Target, an ArsR family transcriptional regulator from Pseudomonadota: MQTEPQLQEVLHALANRHRLMIIRWLADPKAHFPIQRDGDLTEDGVCVSFITDKTGLSQPTVTTHMQVLAKAGLVIPTRIKNWVYYRLNDAVAEQFLGELGALLRRS

Starting antibody Fv: VH: QVQLQETGGGLVQPGGSMKISCVTSGFTLSKYWMSWVRQSPGKGLEWVAEIWNKRHKLTTYYAPSVKGRFTVSRDDSQNMVYLQMNNLRAEDTGIYYCAQSSTPIQAMQYWGQGTTVTVSS VL: DIVLTQTPLTLPVSPGQRATISCRASQSLTNEVFNTLNWYQQKPGQPPKLLVHAASKLASGVPARFSGSGSGTDFTLTIHPVEPEDFATYYCQQDLDYPETFGGGTKLEIK

Modelled complex:
């Protein structure tokens, strides 16, 4: 069972329209991003340059958003030399949905 | 237990060719990247080549000093990594190590004992 | 090519003291959340042994008296307390970009 501070961190990380959009894309990366040369969209994740291009934000701004998501455990970064990829952390996402569902249910 | 063992070094004349091997055991080679690093007295450690695993398309990279002359390859079914060295020069003399790395830890985690290559008339 | 400059070249210390070895990179080795600087120990007649990866993460089996720190262009390996078996040569190495490169080494010597 996730503690109250961990649930609060995930909720904070999702409380931004850009970060919500990024999470939506990472939940189904093949539907939103082209094939990558070096990293696999599913196994490694989406490279930060593709995320940056799709958001239309500056790269420093996207990096800040990805750090917030990573600190909450929602995304997992993978490095291949000077390329960085992000994928959704399925375990944390599943645990968050379960904890939020338990919190909100009235029975 | 992870083990890496280089073989095939020796004396070769300038302009000659040599193929050295790295025999691996104690891990599933197909999941890892492999590198060659050489060391000579007075010049220290020099990264030579790297080959990625099959999931990362078996991509190869070479130091500028050896590109076009050296070829790294692997045979995952035989637990072997190879370095084909052509048109050898005196400055290629050294101890050649193979080393294991991976996507989570791209540092060279495990190293062999090395094999000596001497390029001399 | 990314040049790594280690200081000092030779570091005399006595067992029990603190040893501090520096590595400066010609460009930043920090990318997103990653620091791409590694430290190796090498004793005569042996291959290098990984001590630290990602600037600060100890490799398996490495004693807690070793620590790495730094980001950007400036990195440090610290040994405290120095033990007799720690007298060796130490190398930094970057794995950010090809060609991968090593520092020139720092020889830790008994004072």
């Amino acid at each position: 069972m996730q503690t109250e501070p961990q649930l609060q961190e995930v909720l904070h990380a999702l409380a931004n329209r850009h970060r919500l959009m990024i999470i939506r894309w990472l939940a189904d990366p093949k539907a939103h991003f082209p094939i990558q040369r070096d990293g696999d969209l599913t196994e490694d994740g989406v490279c930060v340059s593709f995320i940056t291009d799709k958001t239309g934000l500056s790269q420093p701004t996207v990096t800040t958003h990805m750090q917030v998501l990573a600190k909450a455990g929602l995304v997992i970064p993978t490095r291949i030399k000077n390329w960085v990829y992000y994928r959704l952390n399925d375990a944390v996402a599943e645990q968050f949905l379960g904890e939020l569902g338990a919190l909100l249910r009235r029975s | 237990q992870v083990q890496l063992q280089e073989t095939g070094g020796g004396l070769v004349q300038p302009g000659g060719s040599m193929k050295i091997s790295c025999v691996t055991s104690g891990f599933t080679l197909s999941k890892y990247w492999m590198s060659w690093v050489r060391q000579s007295p007075g010049k220290g450690l020099e990264w030579v080549a790297e080959i990625w695993n099959k999931r990362h398309k078996l991509t190869t990279y070479y130091a500028p000093s050896v590109k076009g002359r050296f070829t790294v390859s692997r045979d995952d079914s035989q637990n072997m990594v190879y370095l084909q060295m052509n048109n050898l020069r005196a400055e290629d003399t050294g101890i050649y190590y193979c080393a294991q790395s991976s996507t989570p830890i791209q540092a060279m985690q495990y190293w062999g004992q090395g094999t000596t290559v001497t390029v001399s008339s | 090519d990314i040049v790594l400059t280690q200081t000092p070249l030779t570091l005399p210390v006595s067992p029990g003291q603190r040893a501090t070895i520096s590595c400066r990179a010609s460009q930043s080795l920090t990318n997103e959340v990653f620091n791409t600087l590694n430290w190796y120990q090498q004793k005569p007649g042996q291959p290098p042994k990984l001590l630290v990866h990602a600037a600060s993460k100890l490799a398996s089996g490495v004693p807690a008296r070793f620590s790495g720190s730094g980001s950007g262009t400036d990195f440090t390996l610290t040994i405290h307390p120095v033990e007799p078996e720690d007298f060796a040569t130490y190398y930094c190495q970057q794995d950010l970009d090809y060609p991968e490169t090593f520092g020139g080494g720092t020889k830790l010597e008994i004072k």

The site centers on the target's strand residues P77 to I80 and W83, V84 and Y86, with K81 and N82 in the connecting loop. Loops carrying D38, E43 and D44 lie alongside, as do the helical residues V48 and T63.

Binder residues are marked HC (heavy chain) or LC (light chain) and numbered sequentially along each chain; unmarked residues belong to the target. All structures and outcomes here come from computational prediction, and none is an experimental measurement.

## Variant 1

HC W52->R in CDR-H2 replaces a ring that rests against D38 and I80. In CDR-H3, HC T103->Q changes a residue that only grazes T78, R79 and I80, and HC P104->E one with no stable contact.

The result is a predicted gain, and all three replacements enter the current lead. HC R52 forms a salt bridge with D38, while HC Q103 lies against I80 and hydrogen-bonds to the R79 backbone. HC E104 stays clear of the target. Charge pairing and glutamine's longer reach may both help, but their contributions cannot be separated.

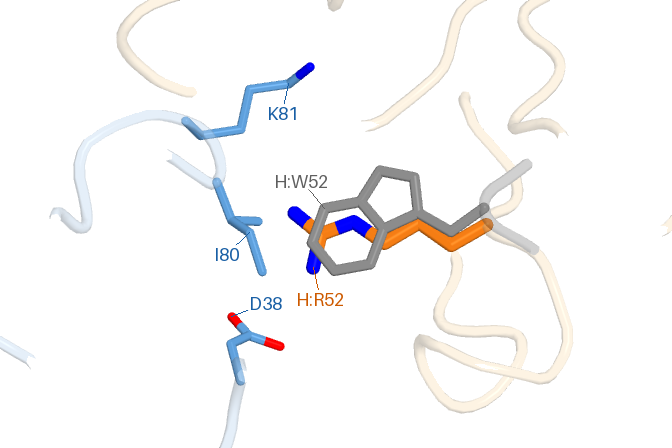
HC W52->R near D38, I80 and K81, with the old side chain in gray, the new one in orange and target residues in blue. The close-ups each come from a single predicted structure, whose polar contacts are dashed; the discussion ignores those that don't recur across predictions.

## Variant 2

LC E100->Y removes a CDR-L3 carboxylate that forms a salt bridge with K81.

A large predicted loss follows. The tyrosine touches K81 and hydrogen-bonds to it, but HC W33 shifts from I80 to K81 and HC Q103 loses its backbone hydrogen bond. A neutral ring appears to be a poor substitute for a negative charge beside this lysine.

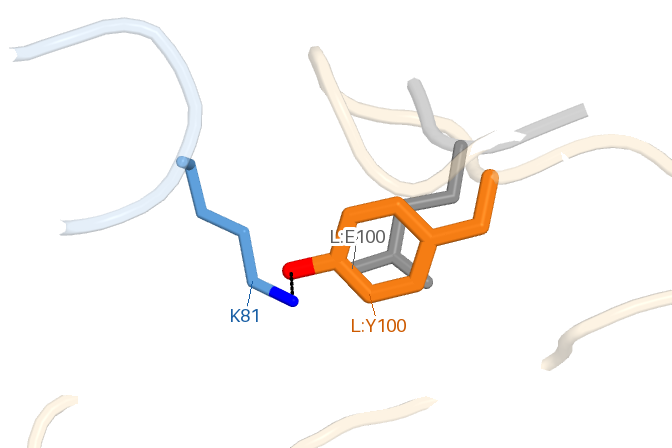
LC E100->Y beside K81.

## Variant 3

LC E32->S shortens a CDR-L1 residue that hydrogen-bonds to T63 and Y86 and lies against both, as well as V84.

The prediction is essentially unchanged, and the current lead stays. Serine only brushes V84 and Y86, and LC V33 leaves P77, while HC H56 gains a hydrogen bond to D44. The glutamate's contacts may be worth little overall, or the new bond may offset their loss.

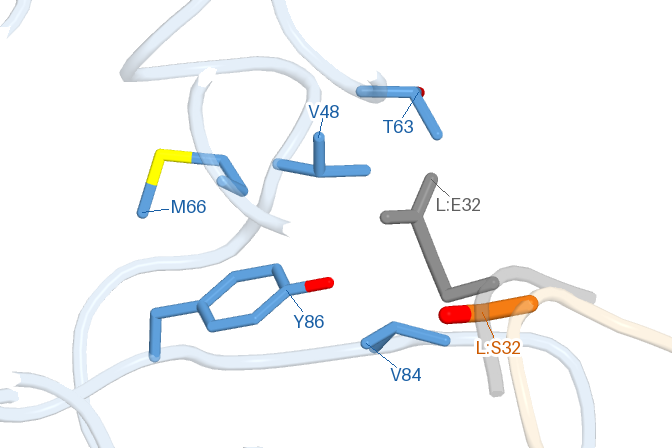
LC E32->S with V48, T63, M66, V84 and Y86.

## Variant 4

LC F34->W enlarges the CDR-L1 ring that sits on P77, T78, R79 and V84. In CDR-L3, LC L96->N changes a residue that touches N82 and shares a backbone hydrogen bond with it, and LC Y98->V removes a ring lying against K81.

Together they give a large predicted loss. LC W34 and LC N96 retain their predecessors' contacts, but LC V98 no longer holds against K81. New hydrogen bonds from LC N31 and LC D97 to the K81–N82 loop do not compensate. The missing ring is a plausible cause, though it is not isolated here.

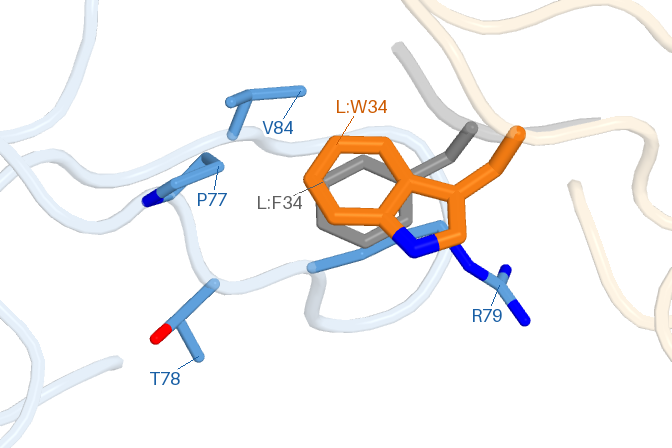
LC F34->W against P77, T78, R79 and V84.

## Variant 5

LC L96->I, LC D97->R and LC Y98->F alter consecutive CDR-L3 positions. The leucine contacts N82, the aspartate hardly reaches it, and the tyrosine flanks K81.

This combination is a predicted loss. LC I96 and LC F98 preserve the earlier contacts and LC R97 now rests on N82, so the contacts do not explain the result. One possibility is that added positive charge is unwelcome near R79 and K81.

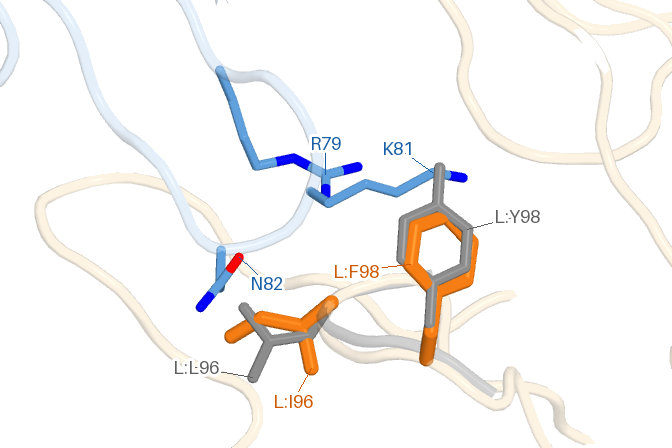
LC L96->I and LC Y98->F near R79, K81 and N82.

## Variant 6

HC H56->N replaces a CDR-H2 histidine that, in the current lead, makes only glancing contact with I80.

The replacement brings a predicted gain and is carried forward. Asparagine is just as marginal against I80, and HC Q103 loses its hydrogen bond to the R79 backbone. Nothing in these contacts accounts for the improvement.

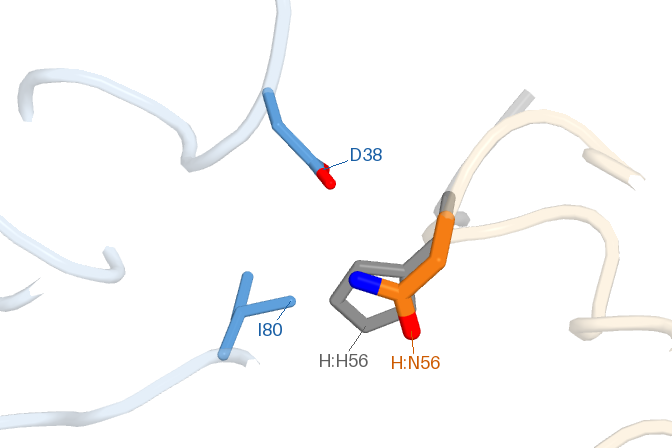
HC H56->N near D38 and I80.

## Variant 7

HC R55->H replaces a CDR-H2 arginine that forms salt bridges with E43 and D44. It comes with LC F34->W, on the P77 to R79 stretch and V84, and LC Y98->Q, beside K81.

The predicted loss is large. HC H55 offers hydrogen bonds in place of the salt bridges, and LC Q98 scarcely meets K81. LC W34 keeps the same partners, but its neighbors LC E32 and LC V33 lose some packing. Weaker charge pairing, the lost tyrosine ring and crowding in CDR-L1 could each contribute.

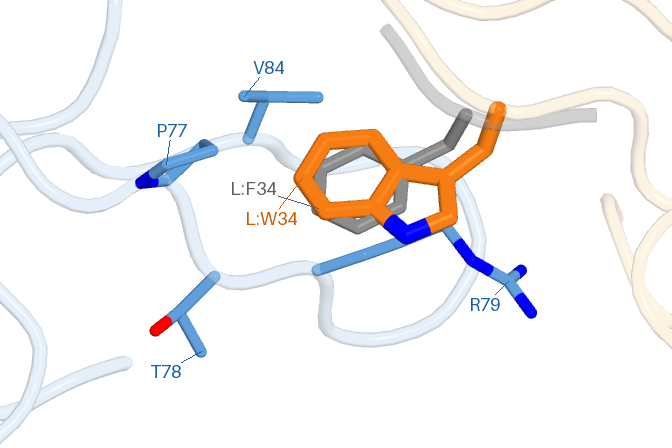
LC F34->W with P77, T78, R79 and V84.

## Variant 8

HC R52->Y removes the arginine paired with D38. LC V33->I extends a side chain resting on P77, and LC L96->S shrinks the one against N82.

Here the outcome is a large predicted loss. HC Y52 lies on I80 with no salt bridge, LC I33 still meets P77, and LC S96 keeps only the backbone bond to N82. HC Y61 and HC Q103 gain hydrogen bonds, which seem insufficient to replace the lost charge pair and side-chain packing.

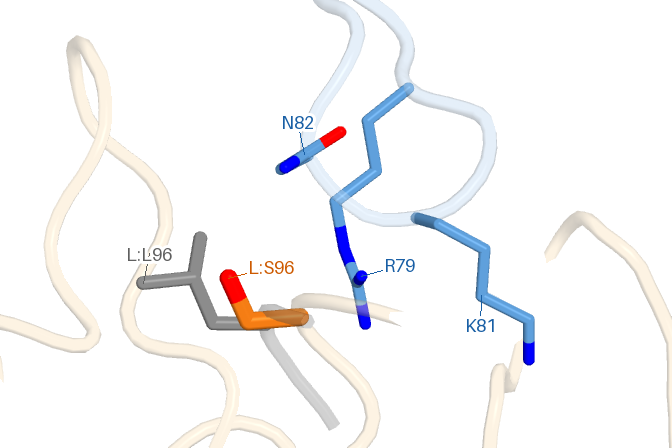
LC L96->S near R79, K81 and N82.

## Variant 9

LC E100->Y again replaces a salt-bridge partner of K81, now in a current lead that includes HC N56.

It gives a predicted loss, milder than before. Tyrosine once more touches and hydrogen-bonds to K81, and HC W33 again moves from I80 to the lysine. The agreement between backgrounds supports a preference for negative charge at this position.

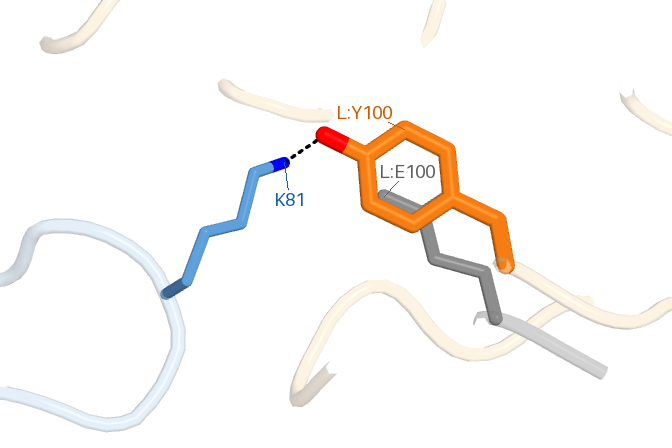
LC E100->Y next to K81.

## Variant 10

HC W33->Y substitutes a smaller aromatic for the CDR-H1 tryptophan that packs against I80.

This replacement alone produces a large predicted loss. Tyrosine makes no lasting contact with the target. The broad indole probably covers the hydrophobic isoleucine in a way that a single ring cannot.

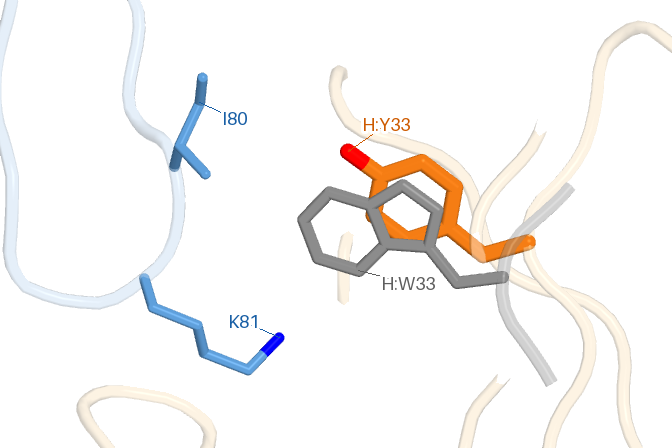
HC W33->Y near I80 and K81.

## Variant 11

HC E50->K reverses a CDR-H2 charge paired with K81, and HC R52->L removes the charge paired with D38. LC T36->G deletes a CDR-L1 side chain that touches R79.

The variant shows a large predicted loss. It cannot be placed reliably on the target, so its contacts are unknown. Setting a lysine opposite K81 while abandoning D38 would be expected to disrupt the charge match, although no single replacement can be blamed.

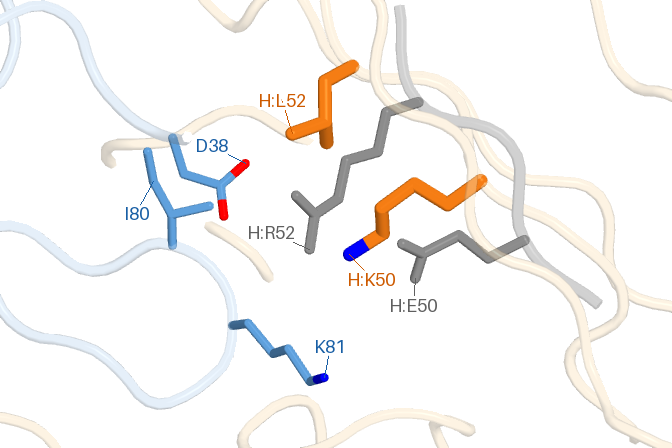
HC R52->L and HC E50->K with D38, I80 and K81.

## Variant 12

LC N31->I replaces a CDR-L1 asparagine that hydrogen-bonds to the N82 backbone and touches V84.

A predicted gain makes this variant the current lead. Isoleucine gives up the hydrogen bond and settles against both N82 and V84. Nonpolar packing beside the valine seems to be worth more here than the polar bond.

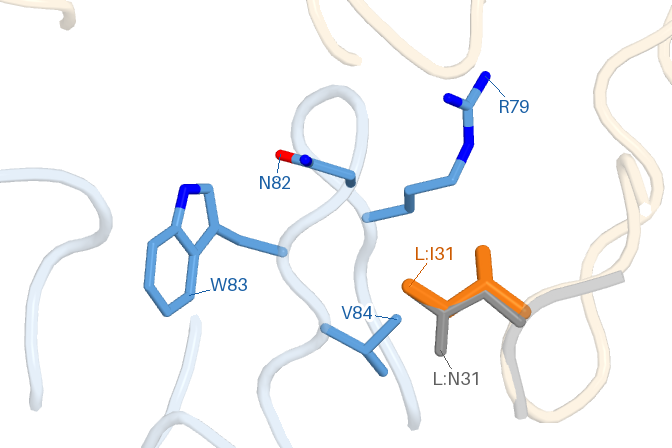
LC N31->I among R79, N82, W83 and V84.

## Variant 13

LC Y98->L exchanges the ring alongside K81 for a branched aliphatic side chain.

The outcome is a large predicted loss. Leucine finds no stable contact, and the antibody adopts a different pose. A flat ring against the lysine may help to fix the binding orientation, which would also fit the large losses in the variants carrying valine or glutamine here.

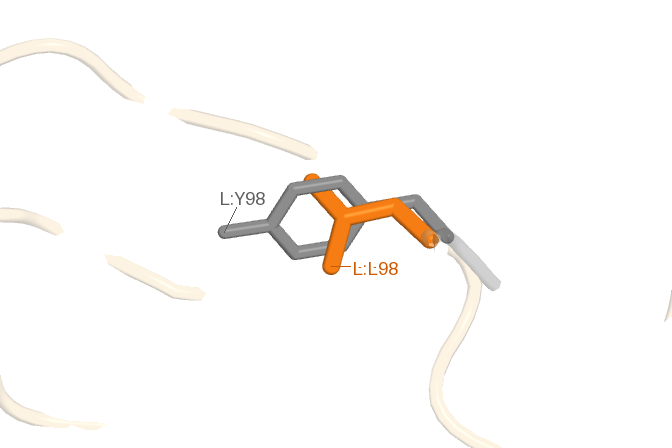
LC Y98->L, with the previous binder superimposed on the new pose and no target residue close enough to draw.

## Variant 14

LC L96->G strips the side chain from the residue that both packs against N82 and bonds to its backbone.

A predicted loss results. The backbone bond survives but the packing does not, and LC I31 and LC E32 lose contact with V84 and Y86, respectively. Leucine may support neighboring CDR-L1 as well as covering N82, and glycine may also loosen CDR-L3.

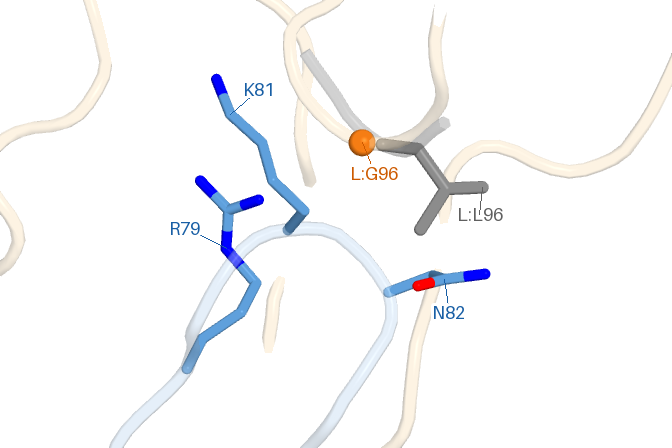
LC L96->G near R79, K81 and N82.

## Variant 15

HC E50->D and HC R52->K keep the charges paired with K81 and D38, but on shorter side chains. LC D97->G removes a side chain at the fringe of N82.

These replacements yield a large predicted loss. The pose changes: HC D50 has no consistent partner, HC K52 pairs with D40 instead, and LC G97 grazes I35. Reach and geometry may matter as well as charge, though the glycine could also contribute.

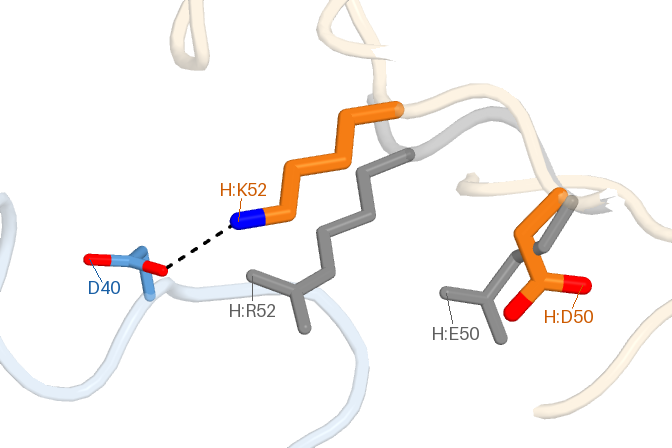
HC R52->K and HC E50->D with D40, shown with the previous binder superimposed on the new pose.

## Final design

The best design is variant 12, which carries HC W52->R, HC H56->N, HC T103->Q, HC P104->E and LC N31->I. It represents a large predicted gain over the start, and its interface is modelled with confidence.

Final sequence: VH: QVQLQETGGGLVQPGGSMKISCVTSGFTLSKYWMSWVRQSPGKGLEWVAEIRNKRNKLTTYYAPSVKGRFTVSRDDSQNMVYLQMNNLRAEDTGIYYCAQSSQEIQAMQYWGQGTTVTVSS VL: DIVLTQTPLTLPVSPGQRATISCRASQSLTIEVFNTLNWYQQKPGQPPKLLVHAASKLASGVPARFSGSGSGTDFTLTIHPVEPEDFATYYCQQDLDYPETFGGGTKLEIK

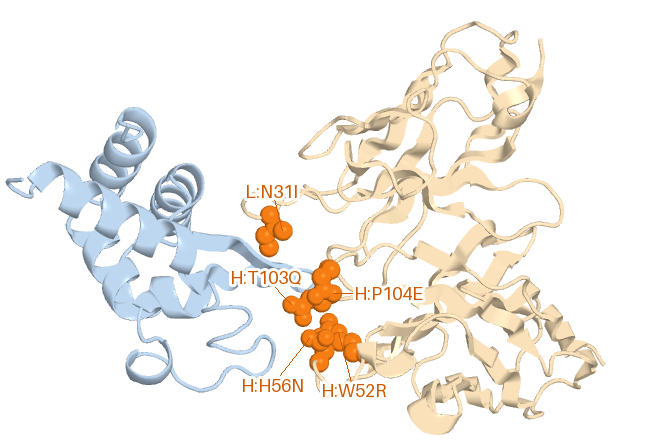
The whole final complex, with the target in pale blue, the binder in pale orange and side chains that differ from the start as orange spheres.

The predictions favor a binder that surrounds K81 with glutamates at HC E50 and LC E100 and an aromatic ring at LC Y98, while HC W33 covers I80. They also favor nonpolar side chains at LC I31 and LC L96, against V84 and N82. Replacements made alone support all of these except HC E50.

On the acidic loops, the favored designs pair HC R52 with D38 and HC R55 with E43 and D44, although these positions change only alongside others. LC F34 covers the strand around P77, and LC D95 and HC Q106, which are never varied, hold R79. LC E32 tolerates serine despite its extensive contacts.

The predictions argue against removing negative charge near K81, losing the ring at LC Y98, or shrinking HC W33 or LC L96. Extra hydrogen bonds elsewhere do not rescue the variants that give up such charge pairing or packing.